# Substitutions in a nanobody against a DUF2188 domain-containing protein

The modelled nanobody covered a helix and neighbouring loops of its target, a DUF2188 domain-containing protein from Verrucomicrobiota. This surface combined a hydrophobic patch with charged side chains and exposed backbone.

Target sequence: MTTLIEIRPHRGGWQCYEGKGVAPYFIEADAKGSAIDYATNRMKGRTGEIRVYDAAGAIERTIAFDGCR

Starting nanobody sequence: QVQLVETGGGLVQAGGSLRLSCAASGRTISNYDMAWFRQAPGTEREFVALINIGGKTYYADSVKGRFVISRDNDKNMAYLQMNSLKSEDTAIYYCGAYPNYTDDDEDEDDEDAYWGQGTQVTVSS

At the start, the nanobody framework lay over target V22 and P24, CDR2 met the target helix at D37, Y38 and N41, and CDR3 reached target K20, V22, R42 and the G45–T47 loop. All structures were computed, as was every judgement of stronger, weaker or unchanged binding; nothing was measured. Each design was made from, and compared with, the parent sequence, meaning the best one so far. Residues are numbered sequentially along each chain, not by an antibody scheme.

## Y101L+E111D

Predicted affinity decreased with the CDR3 substitutions Y101L+E111D. Binder Y101 had hydrogen-bonded to target R46 through its backbone, while E111 only grazed target K20. The design could not be placed reliably on the target. Leucine retains the same backbone groups, so the old contacts did not explain the result. The starting sequence remained the parent.

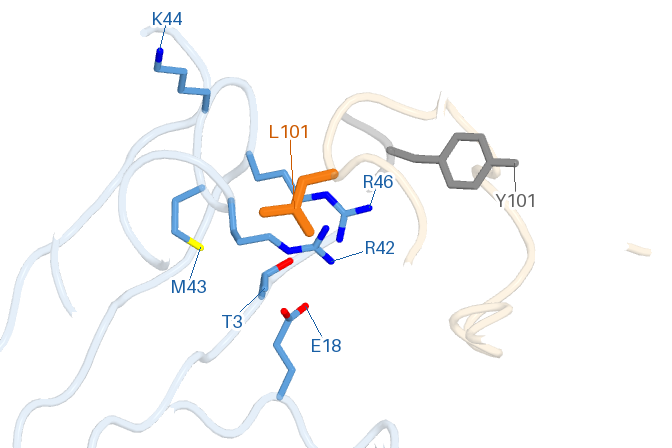
Y101L near target E18, R42 and R46, with the old side chain gray, the new one orange and target residues blue. These views use one predicted model apiece and draw its polar contacts as dashes; some don't hold up in repeat predictions, and the text doesn't count them.

## N100W+T102H

N100W+T102H gave weaker predicted binding and was discarded. In the parent's CDR3, N100 hydrogen-bonded to target R46 and T102 rested against target G45. No dependable complex emerged afterwards, perhaps because rings fitted poorly where small polar side chains had been.

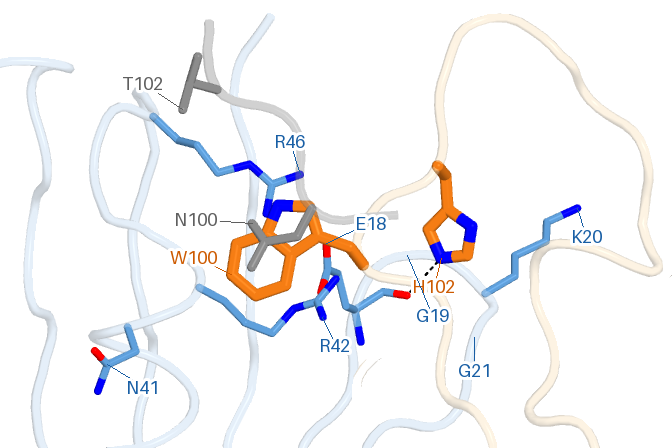
N100W+T102H with target K20, N41, R42 and R46.

## D33G+L50F

Combining D33G in CDR1 with L50F in CDR2 decreased predicted affinity, and the parent was kept. Binder D33 had formed a salt bridge with target R42, and L50 had packed against target Y38. Glycine cannot make that bridge, but the new binding geometry was uncertain and neither substitution was isolated.

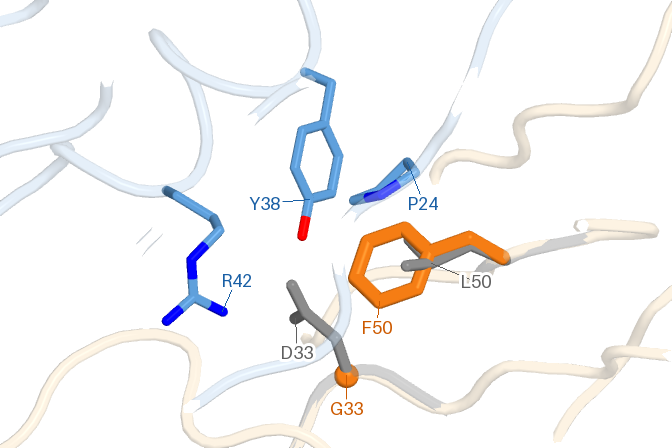
D33G+L50F laid onto the parent's pose, with target P24, Y38 and R42.

## L50Q

Predicted binding was weaker with L50Q alone, which was not retained. The leucine had lain against target Y38, whereas the glutamine design had no well-defined placement. A polar amide was probably a poorer partner for that aromatic ring.

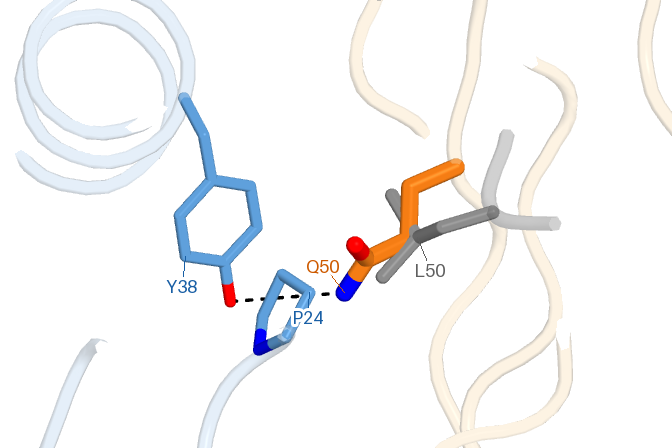
L50Q beside target P24 and Y38.

## N100W+E106L

The CDR3 pair N100W+E106L lowered predicted affinity and was dropped. Binder N100 had hydrogen-bonded to target R46, E106 had no lasting contact, and the new interface could not be resolved. Both designs containing W100 had now fared worse, casting suspicion on the tryptophan without isolating it.

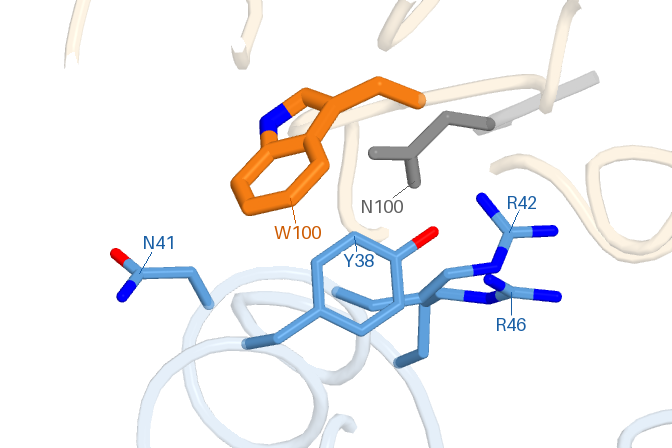
N100W among target Y38, N41, R42 and R46.

## Y58W+Y98K

Predicted affinity increased with Y58W+Y98K, which became the parent sequence. In CDR2, W58 preserved the tyrosine's packing against target F26, D37 and Y38 and its hydrogen bond to D37, while packing replaced the hydrogen bond to target N41. In CDR3, Y98 had rested on target V22; K98 instead hydrogen-bonded to the backbone of target E18 and K20 and lay against E18 and R42. Binder A113 lost its backbone bond to target K20.

The broader indole may have covered the helix better, and lysine's ammonium group suits exposed loop carbonyls, but the two contributions could not be separated.

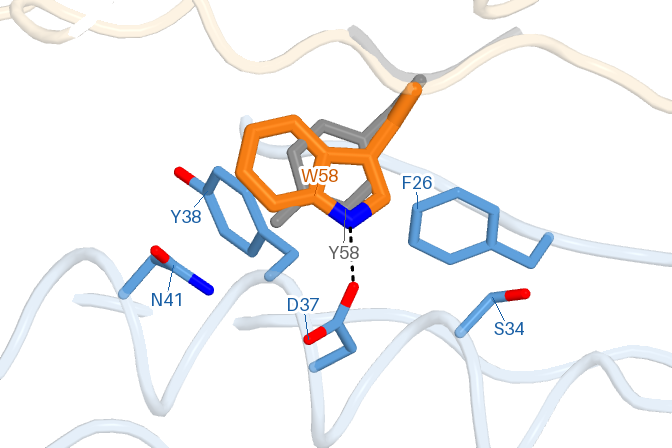
Y58W with target F26, S34, D37, Y38 and N41.

## N100I

N100I made predicted binding much weaker and was rejected. The CDR3 asparagine had hydrogen-bonded to target R46, which an isoleucine side chain cannot do, and no reliable complex was obtained. Together with the W100 designs, this suggested that hydrophobic bulk was unsuitable here.

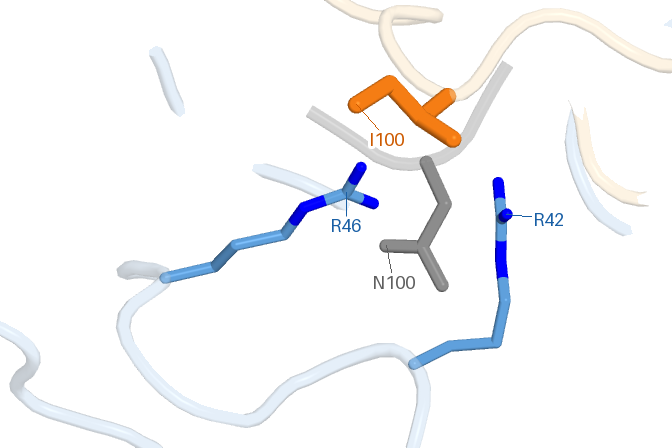
N100I next to target R42 and R46.

## D33G+L50Y

A large decrease in predicted affinity followed D33G+L50Y, so the parent stood. The substitutions removed the carboxylate paired with target R42 and enlarged the side chain facing target Y38, leaving the nanobody's orientation uncertain. Lost charge pairing, crowding or both could have been responsible.

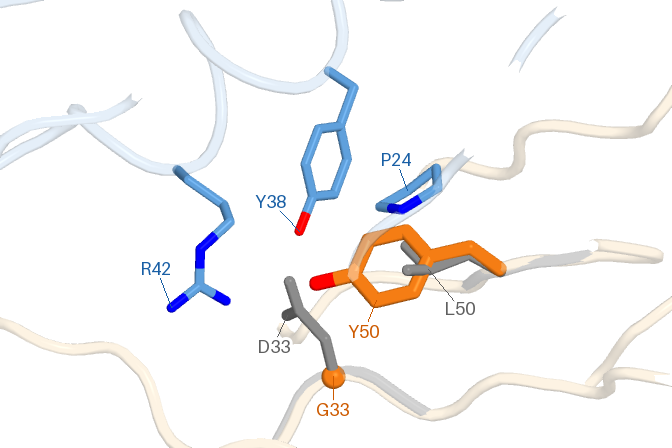
D33G+L50Y superimposed on the parent's pose, with target P24, Y38 and R42.

## D103N+A113D

With D103N+A113D in CDR3, predicted binding was much stronger, and both substitutions were carried forward. Binder D103, although engaged in the starting design, had no stable contact in the parent. N103 made a backbone-to-backbone hydrogen bond with target G45, packed against R46 and hydrogen-bonded to T47. Binder A113 had only brushed target G21 and V22, whereas D113 packed against both and hydrogen-bonded to the V22 backbone.

Elsewhere, binder K98 exchanged its bond to the target K20 backbone for one to V22 and stopped packing against E18, while binder E111 reached target M1. Anchoring CDR3 on two target loops plausibly produced the gain, though neither substitution was tested alone.

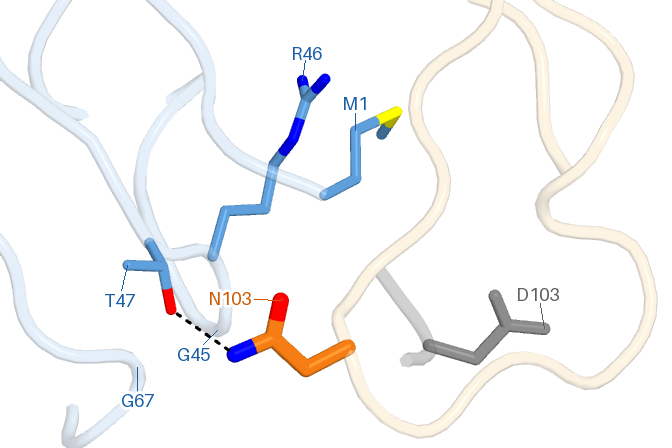
D103N with target G45, R46 and T47.

## E111D

E111D on its own increased predicted affinity and entered the parent sequence. The CDR3 glutamate had lain against target M1, but the shorter aspartate made no persistent contact, so the contacts did not account for the improvement. The substitution had earlier accompanied Y101L in a weaker predicted binder, though on a different parent.

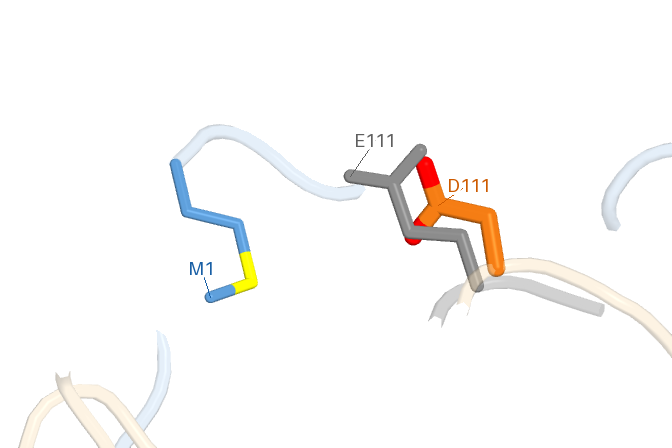
E111D and target M1.

## T102Q

Predicted affinity fell sharply with T102Q, which was not kept. Binder T102 had packed against target G45; the longer glutamine met target K44 instead. Its CDR3 neighbour N103 lost its contacts with target G45, R46 and T47, suggesting that the compact threonine helped hold this segment in register.

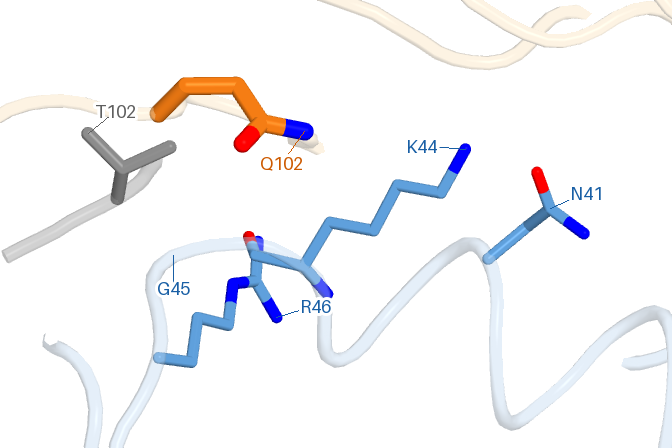
T102Q near target N41, K44, G45 and R46.

## K56R+K98Q

The K56R+K98Q design showed much weaker predicted binding and was set aside. In CDR2, R56 maintained the salt bridge with target D37. Binder Q98 still lay against target R42 but lacked lysine's bonds to the target E18 and V22 backbone and its packing on V22. Position 98 was thus the likelier cause, although it was not varied alone here.

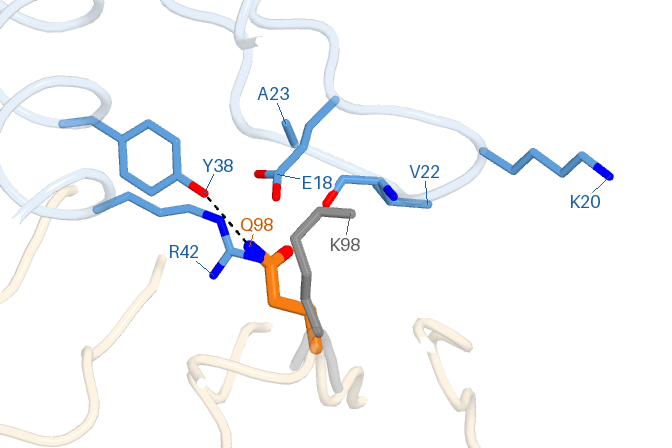
K98Q with target E18, K20, V22 and R42.

## D33Y+P99I

D33Y+P99I greatly decreased predicted affinity, leaving the parent in place. Both original residues had engaged target R42, D33 by a salt bridge and P99 through its backbone. The design had no trustworthy bound arrangement. Losing either the negative charge or proline's constraint on CDR3 might have loosened the hold on that arginine.

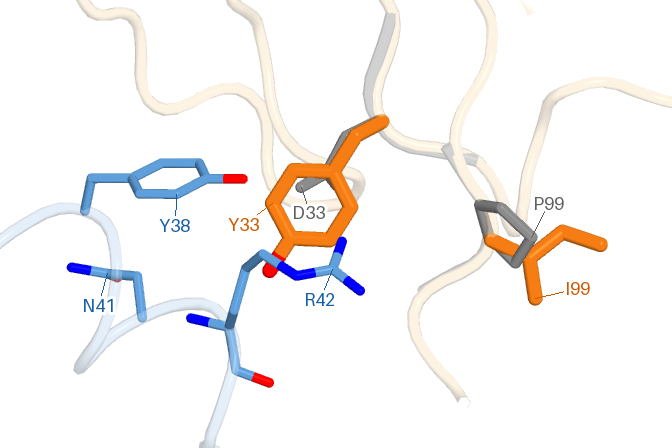
D33Y+P99I overlaid on the parent's pose, with target Y38, N41 and R42.

## K56H+T102Q

Predicted binding was far weaker for K56H+T102Q, and neither substitution was retained. Binder H56 lost lysine's salt bridge with target D37 and merely skimmed N41 and K44, consistent with a shorter, mostly neutral side chain. Binder Q102 made only glancing contact with target K44–R46, and N103 again let go of target G45–T47. Because T102Q alone had caused a large decrease, the cost of K56H remained unclear.

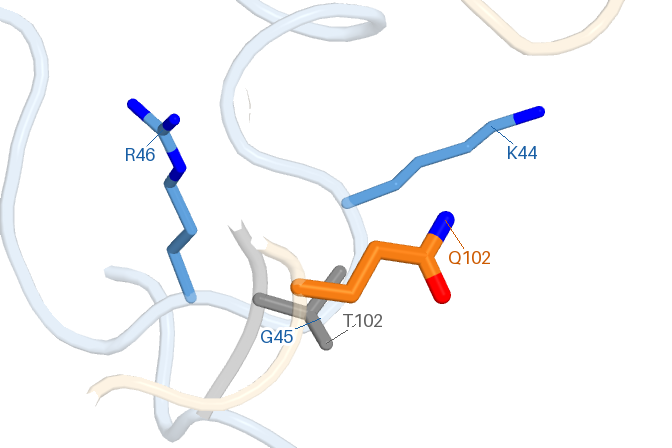
T102Q alongside target K44, G45 and R46.

## E108P

E108P produced a large drop in predicted affinity and was discarded. Binder E108 had no consistent target contact and P108 scarcely reached target M1, so direct contacts offered no explanation. Proline may have restricted the shape of CDR3.

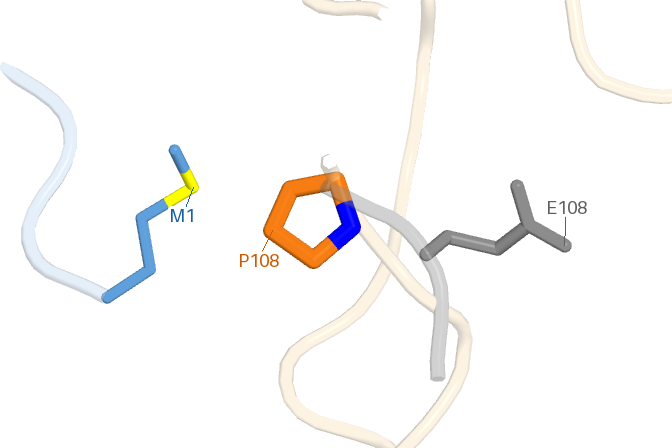
E108P and target M1.

## G54S+K98R

After G54S+K98R, predicted binding was much weaker, and the parent was retained. Neither glycine nor serine at CDR2 position 54 engaged the target steadily. Binder R98 gained a salt bridge with target E18, bonded to the backbone of K20 instead of E18, and kept lysine's contacts with V22 and R42. However, its positive charge lay close to target R42, and repulsion may have outweighed the new bridge. An effect of G54S was not excluded.

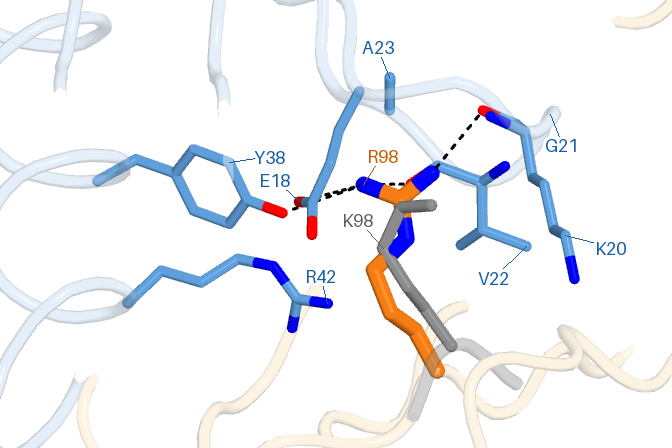
K98R among target E18, K20, V22 and R42.

## P99Q+N103S

Predicted affinity decreased steeply with P99Q+N103S, which was not carried forward. Binder Q99 preserved proline's backbone hydrogen bond to target R42, but S103 held none of asparagine's contacts with target G45, R46 and T47. Serine may have been too short, or removing the proline may have let CDR3 shift.

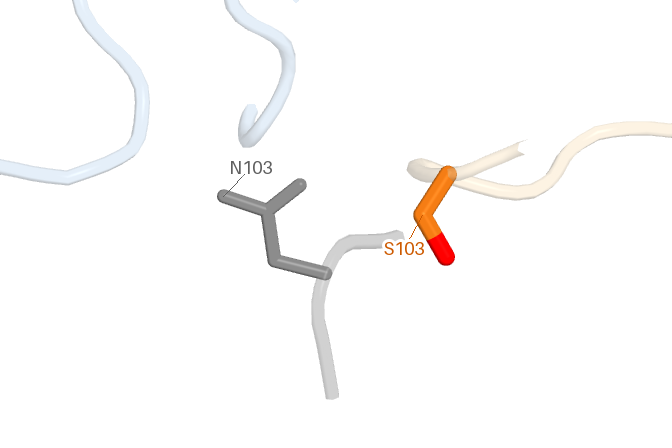
N103S, with the parent nanobody laid onto the new pose and no target residue near enough to draw.

## G96L+A97V

G96L+A97V, at the base of CDR3, weakened predicted binding greatly and was rejected. Both original residues had lightly touched target V22; L96 did no more, and V97 had no regular contact. Binder D113 gained packing on target G21, but K98 lost its bond to the target E18 backbone, and target G45 lost both its packing with T102 and its backbone bond with N103. The added bulk probably displaced the loop.

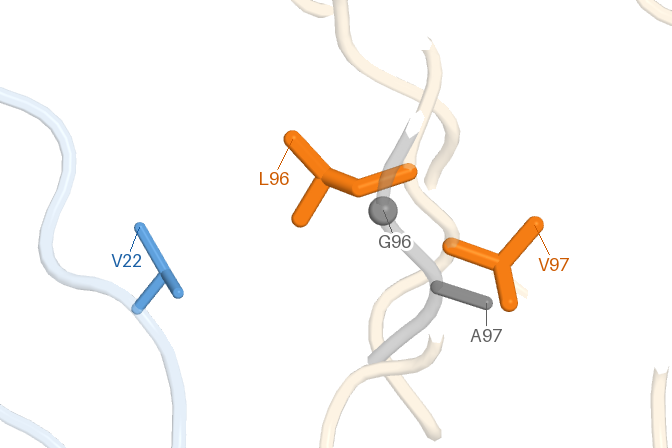
G96L+A97V beside target V22.

## K98D

The charge reversal K98D led to far lower predicted affinity and was not adopted. Binder D98 formed a salt bridge with target R42 and packed against G21 and V22, but gave up lysine's backbone bonds and approached the negative charge of target E18. Binder D113 shifted from target V22 to G21, and framework F37 lost contact with target A23. As with arginine, attracting one of two oppositely charged target residues apparently meant repelling the other.

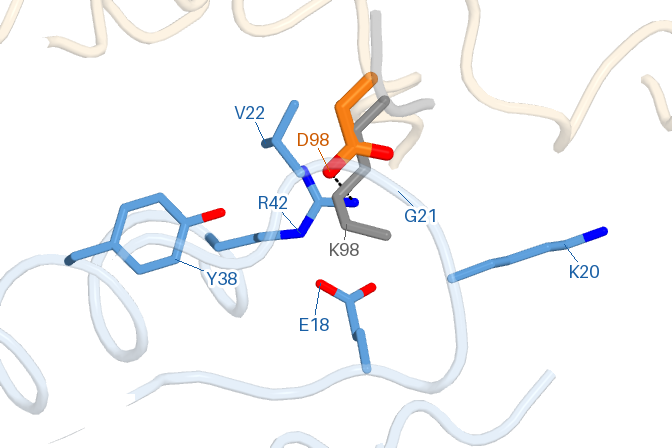
K98D with target E18, G21, V22 and R42.

## Y58W+Y98K+D103N+E111D+A113D

The best design overall carried Y58W+Y98K+D103N+E111D+A113D. Its predicted binding was much stronger than that of the starting nanobody, and its interface was modelled with confidence.

Final nanobody sequence: QVQLVETGGGLVQAGGSLRLSCAASGRTISNYDMAWFRQAPGTEREFVALINIGGKTWYADSVKGRFVISRDNDKNMAYLQMNSLKSEDTAIYYCGAKPNYTNDDEDEDDDDDYWGQGTQVTVSS

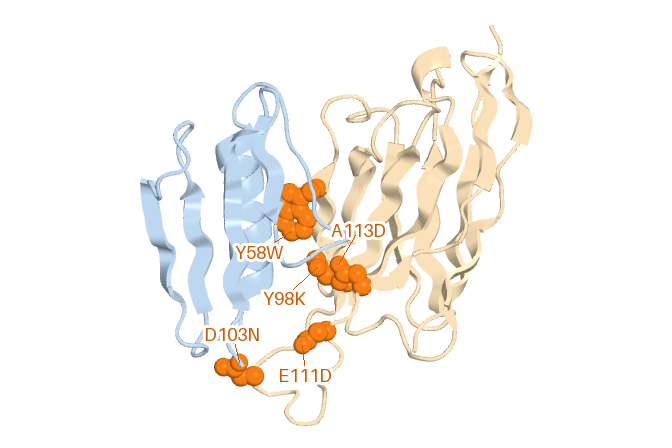
The whole final complex, with the target pale blue, the nanobody pale orange and side chains that differ from the start as orange spheres.

The predictions favored aromatic cover for target G21–Y25, supplied by framework F37, F47 and W115. On the target helix, they favored a large aromatic at binder position 58 and leucine at 50 against Y38, flanked by complementary charges: an acid at binder position 33 for target R42 and a base at 56 for target D37.

In CDR3, the preferred designs held the target's loops through polar contacts, many of them to backbone. These came from lysine at 98 for target E18 and V22, aspartate at 113 for target V22, and asparagine at 103, beside a compact threonine at 102, for target G45–T47. Aspartate was preferred to glutamate at 111 for no evident contact reason.

The predictions disfavored glutamine at binder position 50 or 102, hydrophobic bulk at 100, an acid at 98 and proline at 108. Paired substitutions argued less directly against removing binder D33 or P99, placing aromatics at 50, enlarging 96 and 97, or using glutamine or arginine at 98, where neither design with a new salt bridge matched the lysine parent.